The target was the Complex 1 LYR protein domain-containing protein from an unclassified Phytomonas.

Target sequence: MSLPVKRSLDKLEKQLVRTARGFYDYNFRQYFVRKSKDDIAAARNLTTEEQEQYLQAEGREMLKQMKRMVLVNRMYGSQPVFLDRKKDGSPMNPQEKE

Starting binder: DEDELVDKKEEELFIPLAFRLLQAIISFYLKNDLKSEKSKKILEKAIKKAMKIIEKLEKGKLSYDEFTDFLAYMYESYKELIKDYKEEQSQ

Co-folded model of the target and the binder:
Amino acid sequence: MSLPVKRSLDKLEKQLVRTARGFYDYNFRQYFVRKSKDDIAAARNLTTEEQEQYLQAEGREMLKQMKRMVLVNRMYGSQPVFLDRKKDGSPMNPQEKE
Amino acid sequence: DEDELVDKKEEELFIPLAFRLLQAIISFYLKNDLKSEKSKKILEKAIKKAMKIIEKLEKGKLSYDEFTDFLAYMYESYKELIKDYKEEQSQ
């Protein structure tokens, strides 16, 4: 493995792990931290050419998608989900009057 | 012909629901320490599906039919994980 590729994999791993730790939910954090480390470990066993392809394609896309998920998860995961009217503002009536 | 899109206000309900469904599957996988390649693939496919659905919901581009299909997909994925777990216990 060339030194520039090794540094790029180290950097991507740090970015993936840091991003994964941003999930609101513990199970998401645990899974994605583990998956990120495992994916990078597998990539270190590839040829230099395969590693460069991974860094430019799958690795970069995974980081991008995970950042989006974390952002959306934190927007909706920390909100109290209490709706006495349910959503559209209509009154909550169990039945219609007969 | 009824490709009605999920309303923006319903997005606030459907996105948390999608995350809760995914959380349940991940929680099952982790708590039962599933190890087979089949279980790993089932989980990875469910995650990819949920990522796409959440992205489309956020962009206001998901139809009710697509969300219904997503619910069915997640239910089947969970059933497959349970089945695979029981097969591992039987070996």

Nothing was measured at the bench; every structure and every effect on binding came from a model.

## Variant 1

Let's talk about F19N/R20D, which was predicted to hurt binding badly. In the binder's first helix, Phe19 had nestled against the target's Phe28, Met69, Val72 and Asn73, while Arg20 only grazed Val81. The variant found no reliable placement. Losing a ring from that largely hydrophobic patch was a plausible cause, though the edits weren't separated.

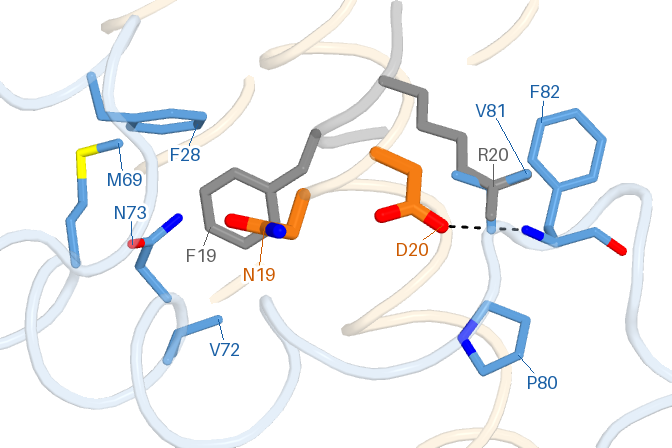
F19N/R20D near the target's Phe28, Met69, Val72 and Val81, with old side chains gray, new ones orange and target residues blue. These views use one predicted model apiece and draw its polar contacts as dashes; only those that persist from model to model count as bonds in the text.

## Variant 2

For the F19W variant, predicted affinity declined. Tryptophan kept phenylalanine's partners and added the target's Phe23, but the binder shifted and its Glu12 left the target's Tyr76. The larger ring apparently fitted only at a cost elsewhere.

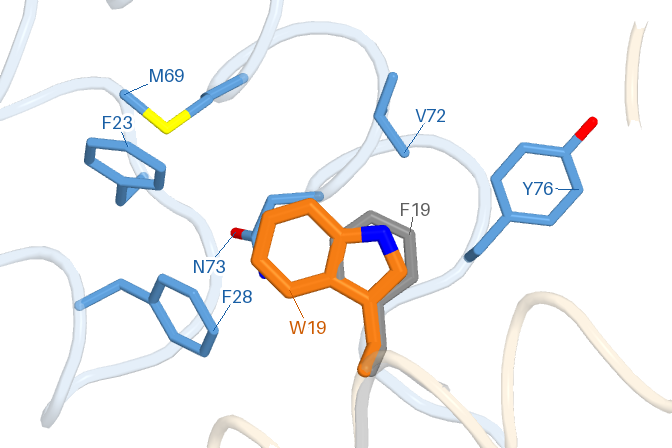
F19W among the target's Phe23, Phe28, Met69 and Val72, with the old binder laid onto the new pose.

## Variant 3

The modeled complex suggested that F19L/E58Y loosened binding. Leucine reached the target's Tyr76 but gave up Met69 and Asn73. In the binder's second helix, Glu58 had brushed the target's Arg68 and Val72; tyrosine found no lasting partner. The binder also moved, and its Ile15 lost Val72. Either edit could have been responsible.

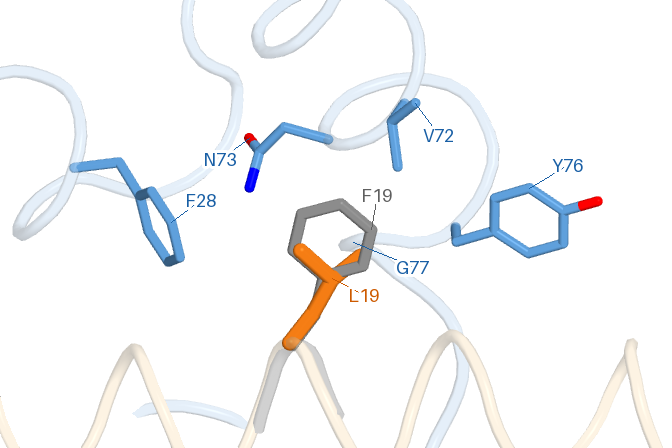
F19L near the target's Phe28, Val72 and Tyr76, with the old binder laid onto the new pose.

## Variant 4

When we put E58W into the binder, predicted affinity fell sharply, and no dependable complex emerged. Glutamate's contact had been light, but a bulky, uncharged ring may have suited the space beside the target's positive Arg68 poorly.

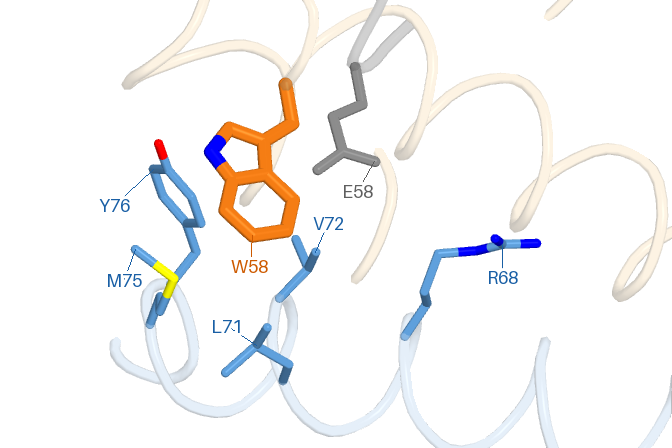
E58W near the target's Arg68, Val72 and Met75.

## Variant 5

After L43M, the binder showed a predicted gain in affinity, and this became the best design so far. Like leucine, methionine at this second-helix position lay against the target's Tyr31, and now the binder's Tyr29 did too. The flexible, unbranched side chain perhaps let its neighbors settle around that ring.

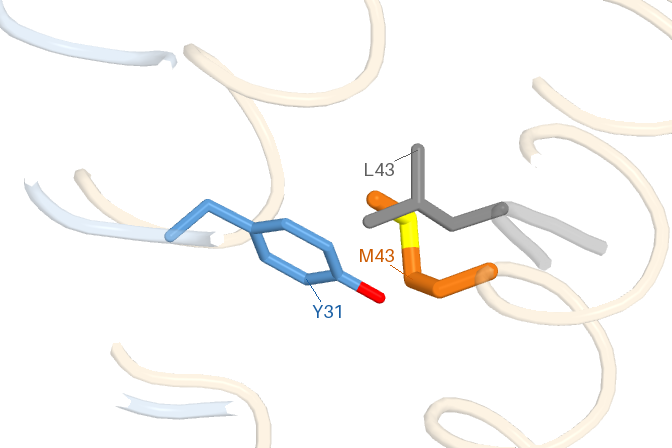
L43M beside the target's Tyr31.

## Variant 6

On the matter of S27Q/L34H, modeled binding suffered relative to the Met43 design. Binder position 27 only skimmed the target's Asn27 either way, and loop position 34 never held a contact. Elsewhere, the binder's Gln23 gained the target's Asp25, but its Glu44 lost a salt bridge to Lys35 and its Met51 left Gln65. The harm seemed indirect.

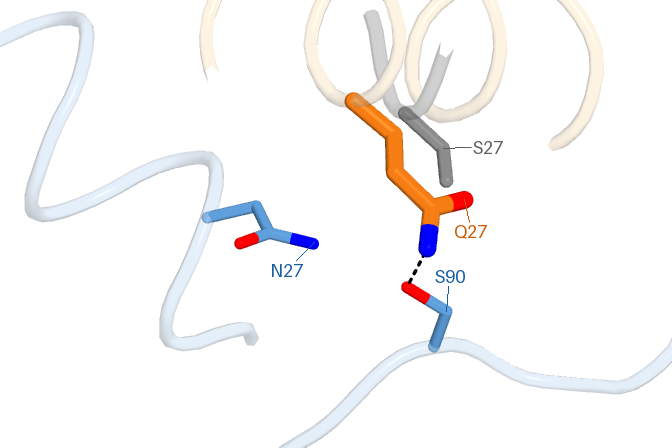
S27Q near the target's Asn27 and Ser90, with the old binder laid onto the new pose.

## Variant 7

Next came I15A/F19M/I26Q, predicted to hurt binding severely. Along the first helix, Ile15 had covered the target's Val72 and Tyr76, Phe19 its hydrophobic patch, and Ile26 its Asn27, Phe28 and Tyr31. The model couldn't dock the variant convincingly. Together, the edits probably removed too much nonpolar packing.

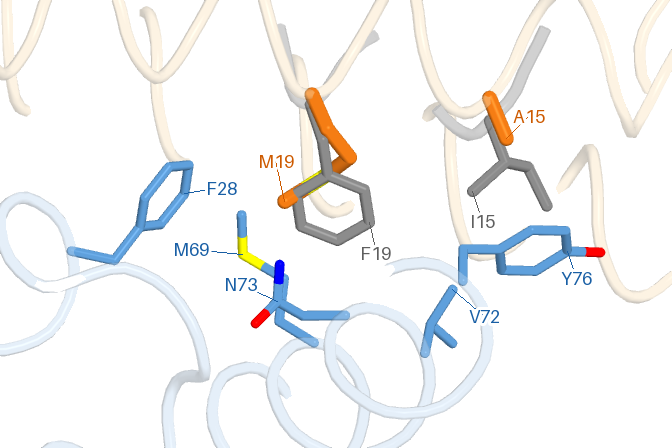
F19M and I15A near the target's Phe28, Val72 and Tyr76, with the variant laid onto the earlier pose.

## Variant 8

For I15M/L34A, computed affinity dropped. Methionine kept the target's Tyr76 but lost Val72, while position 34 still had no stable partner. New contacts formed with the target's Asp25, Tyr76 and Val81, yet the binder's Tyr29 and Leu30 left Tyr31, and the Lys35 salt bridge broke. Those losses likely outweighed the gains.

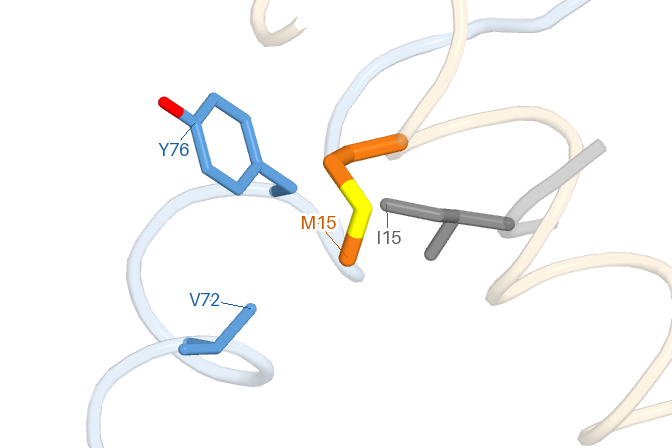
I15M beside the target's Val72 and Tyr76.

## Variant 9

The modeled complex suggested that R20K left binding about the same, so it wasn't kept. Neither positive side chain held on to the target, which fitted that result, although the binder's Met51 slipped off the target's Gln65.

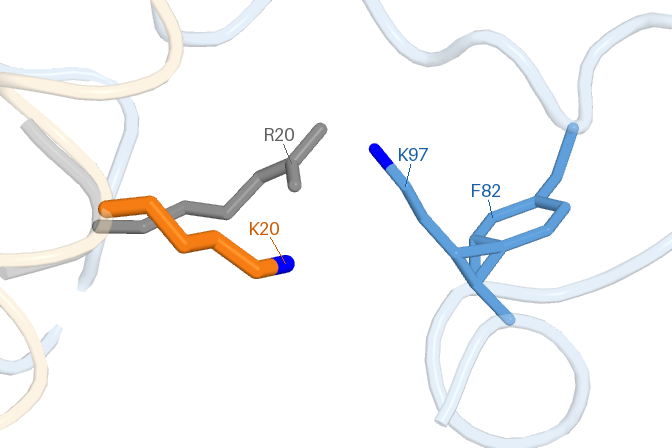
R20K with the target's Phe82 and Lys97.

## Variant 10

When L30F went into the binder, predicted affinity plunged. Leu30, late in the first helix, had sat against the target's Asn27, Gln30 and Tyr31. With phenylalanine, no trustworthy pose remained, suggesting too little room for a rigid ring.

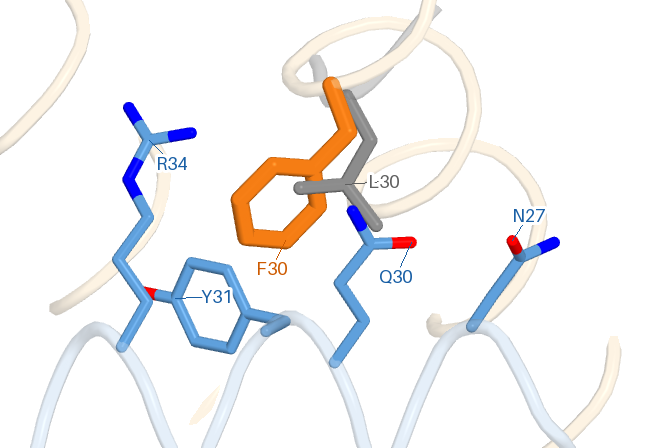
L30F near the target's Asn27, Gln30 and Tyr31, with the variant laid onto the earlier pose.

## Variant 11

After Q23Y, the binder showed a large predicted loss in affinity. Gln23 had rested on the target's Phe28, near the polar Asp25 and Asn27. Tyrosine left the binder's placement uncertain, perhaps because it crowded that spot.

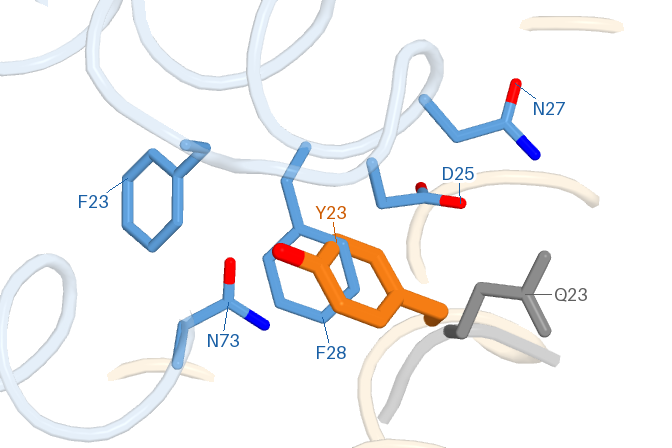
Q23Y near the target's Asp25, Asn27 and Phe28, with the variant laid onto the earlier pose.

## Variant 12

As for L30F/M43Y, modeled binding suffered greatly, with no credible complex. Both original side chains had touched the target's Tyr31. Since L30F alone had done similar damage, we learned only that Tyr43 didn't rescue it.

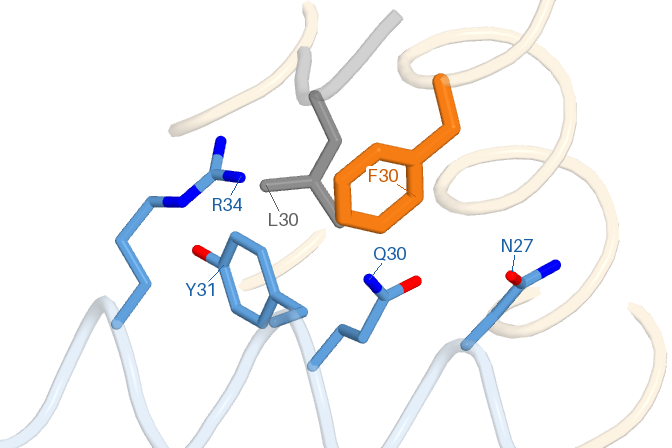
L30F near the target's Asn27, Gln30, Tyr31 and Arg34.

## Variant 13

Let's turn to E44Q, which was predicted to hurt binding. Glu44, in the second helix, had formed a salt bridge with the target's Lys35 while sitting near the like-charged Asp39. Neutral glutamine removed both interactions and merely brushed Tyr31. The attraction was apparently worth more than the repulsion cost.

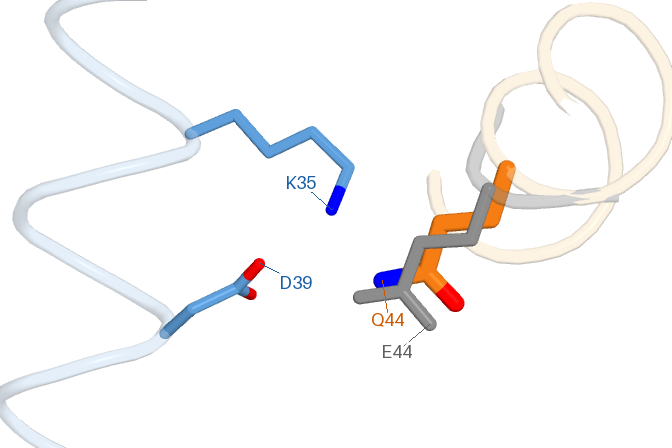
E44Q beside the target's Lys35 and Asp39.

## Variant 14

For the E44D/M51F variant, predicted affinity improved, making it the best design so far. The shorter aspartate kept the bridge to the target's Lys35 without approaching Asp39. Further along that helix, Phe51 retained methionine's contacts with the target's Phe32, Met62, Gln65 and Met69, and added Met66. The binder's Glu55 gained a hydrogen bond to Gln65, while its Pro16 left Tyr76. Better charge placement and fuller packing could each have contributed.

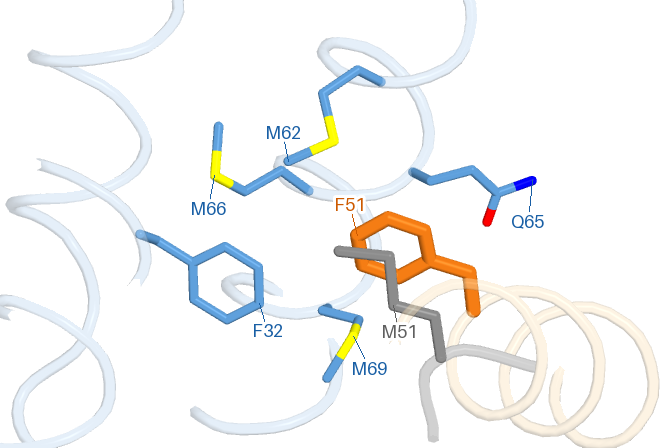
M51F among the target's Phe32, Met62, Gln65, Met66 and Met69.

## Variant 15

The modeled complex suggested that R20K/M43I/F51I loosened binding greatly. Lys20 made no lasting contact, and Ile43 still touched the target's Tyr31. But of Phe51's partners, isoleucine kept only Met69. The binder's Glu55 lost its hydrogen bond, though its Pro16 regained Tyr76. An underfilled pocket at 51 was the likeliest explanation, but that edit wasn't isolated.

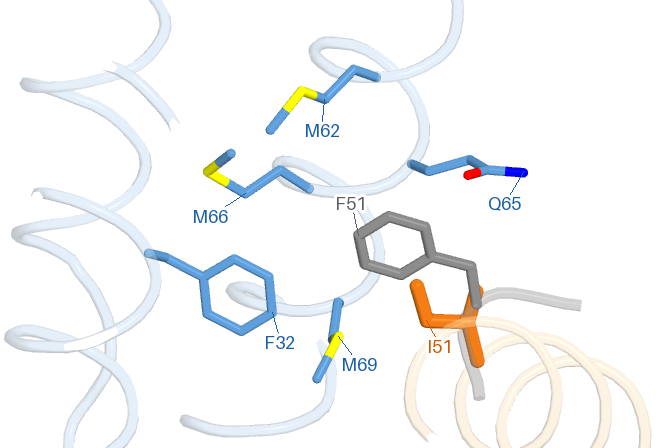
F51I among the target's Phe32, Met62, Met66 and Met69.

## Variant 16

When we put L17A/R20K/Q23N into the binder, predicted affinity rose, and these edits were kept. Positions 17 and 20 had no firm target contact before or after. Gln23 had by then been hydrogen-bonding to the target's Asp25; the shorter asparagine bonded to Asn27 instead and stayed on Phe28. The binder's Glu11 and Pro16 gained the target's Tyr76, and its Lys59 no longer sat near the like-charged Arg68. Asn23 offered a plausible explanation, but was never tried alone.

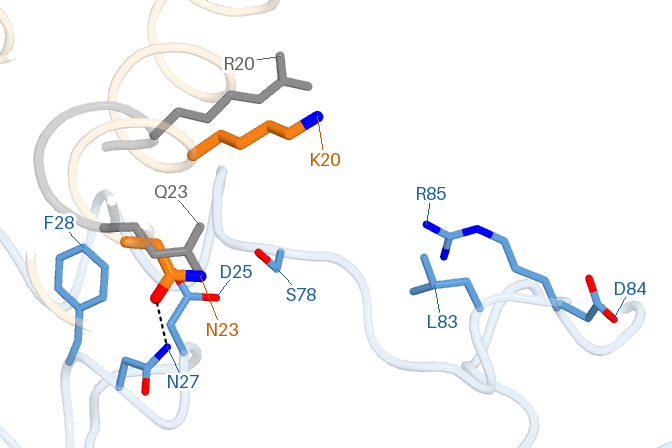
Q23N and R20K with the target's Asp25, Asn27, Phe28 and Leu83.

## What the target favored

The best design overall carried L17A/R20K/Q23N/L43M/E44D/M51F and was predicted to bind far better than the start.

Final binder: DEDELVDKKEEELFIPAAFKLLNAIISFYLKNDLKSEKSKKIMDKAIKKAFKIIEKLEKGKLSYDEFTDFLAYMYESYKELIKDYKEEQSQ

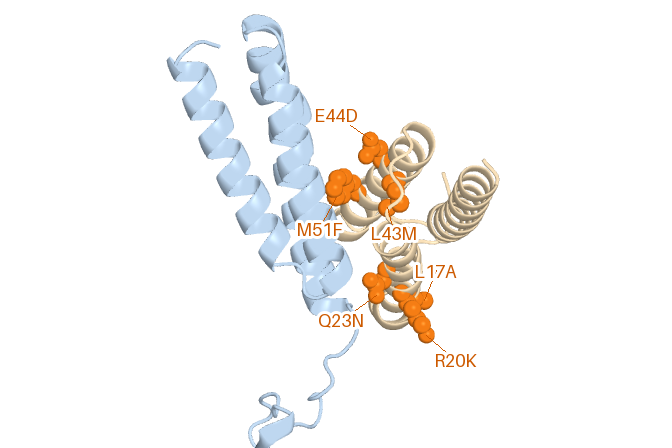
The final complex, with the target pale blue, the binder pale orange and side chains differing from the start as orange spheres.

The predictions favored a hydrophobic face spanning two binder helices. Phe19 covered the target's Phe28, Met69 and Val72, while Phe51 filled the methionine-rich site beside Phe32. Around the target's Tyr31, they favored aliphatic side chains at Ile26, Leu30, Met43 and Ile47, joined by Tyr29. The binder's Ile15 and its neighbors enclosed the target's Tyr76.

At the edges, the favored design had a compact polar residue at 23 for the target's Asn27, an acid at 44 for Lys35, and glutamates at 55 and 58 for Gln65 and Arg68.

The predictions argued against bulky rings at binder positions 23, 30 and 58, and against neutralizing 44. Every variant that replaced Phe19 or Phe51 also fared worse, though only F19W was tried alone. Even for this aromatic-rich target, a ring seemed to help only where it fitted.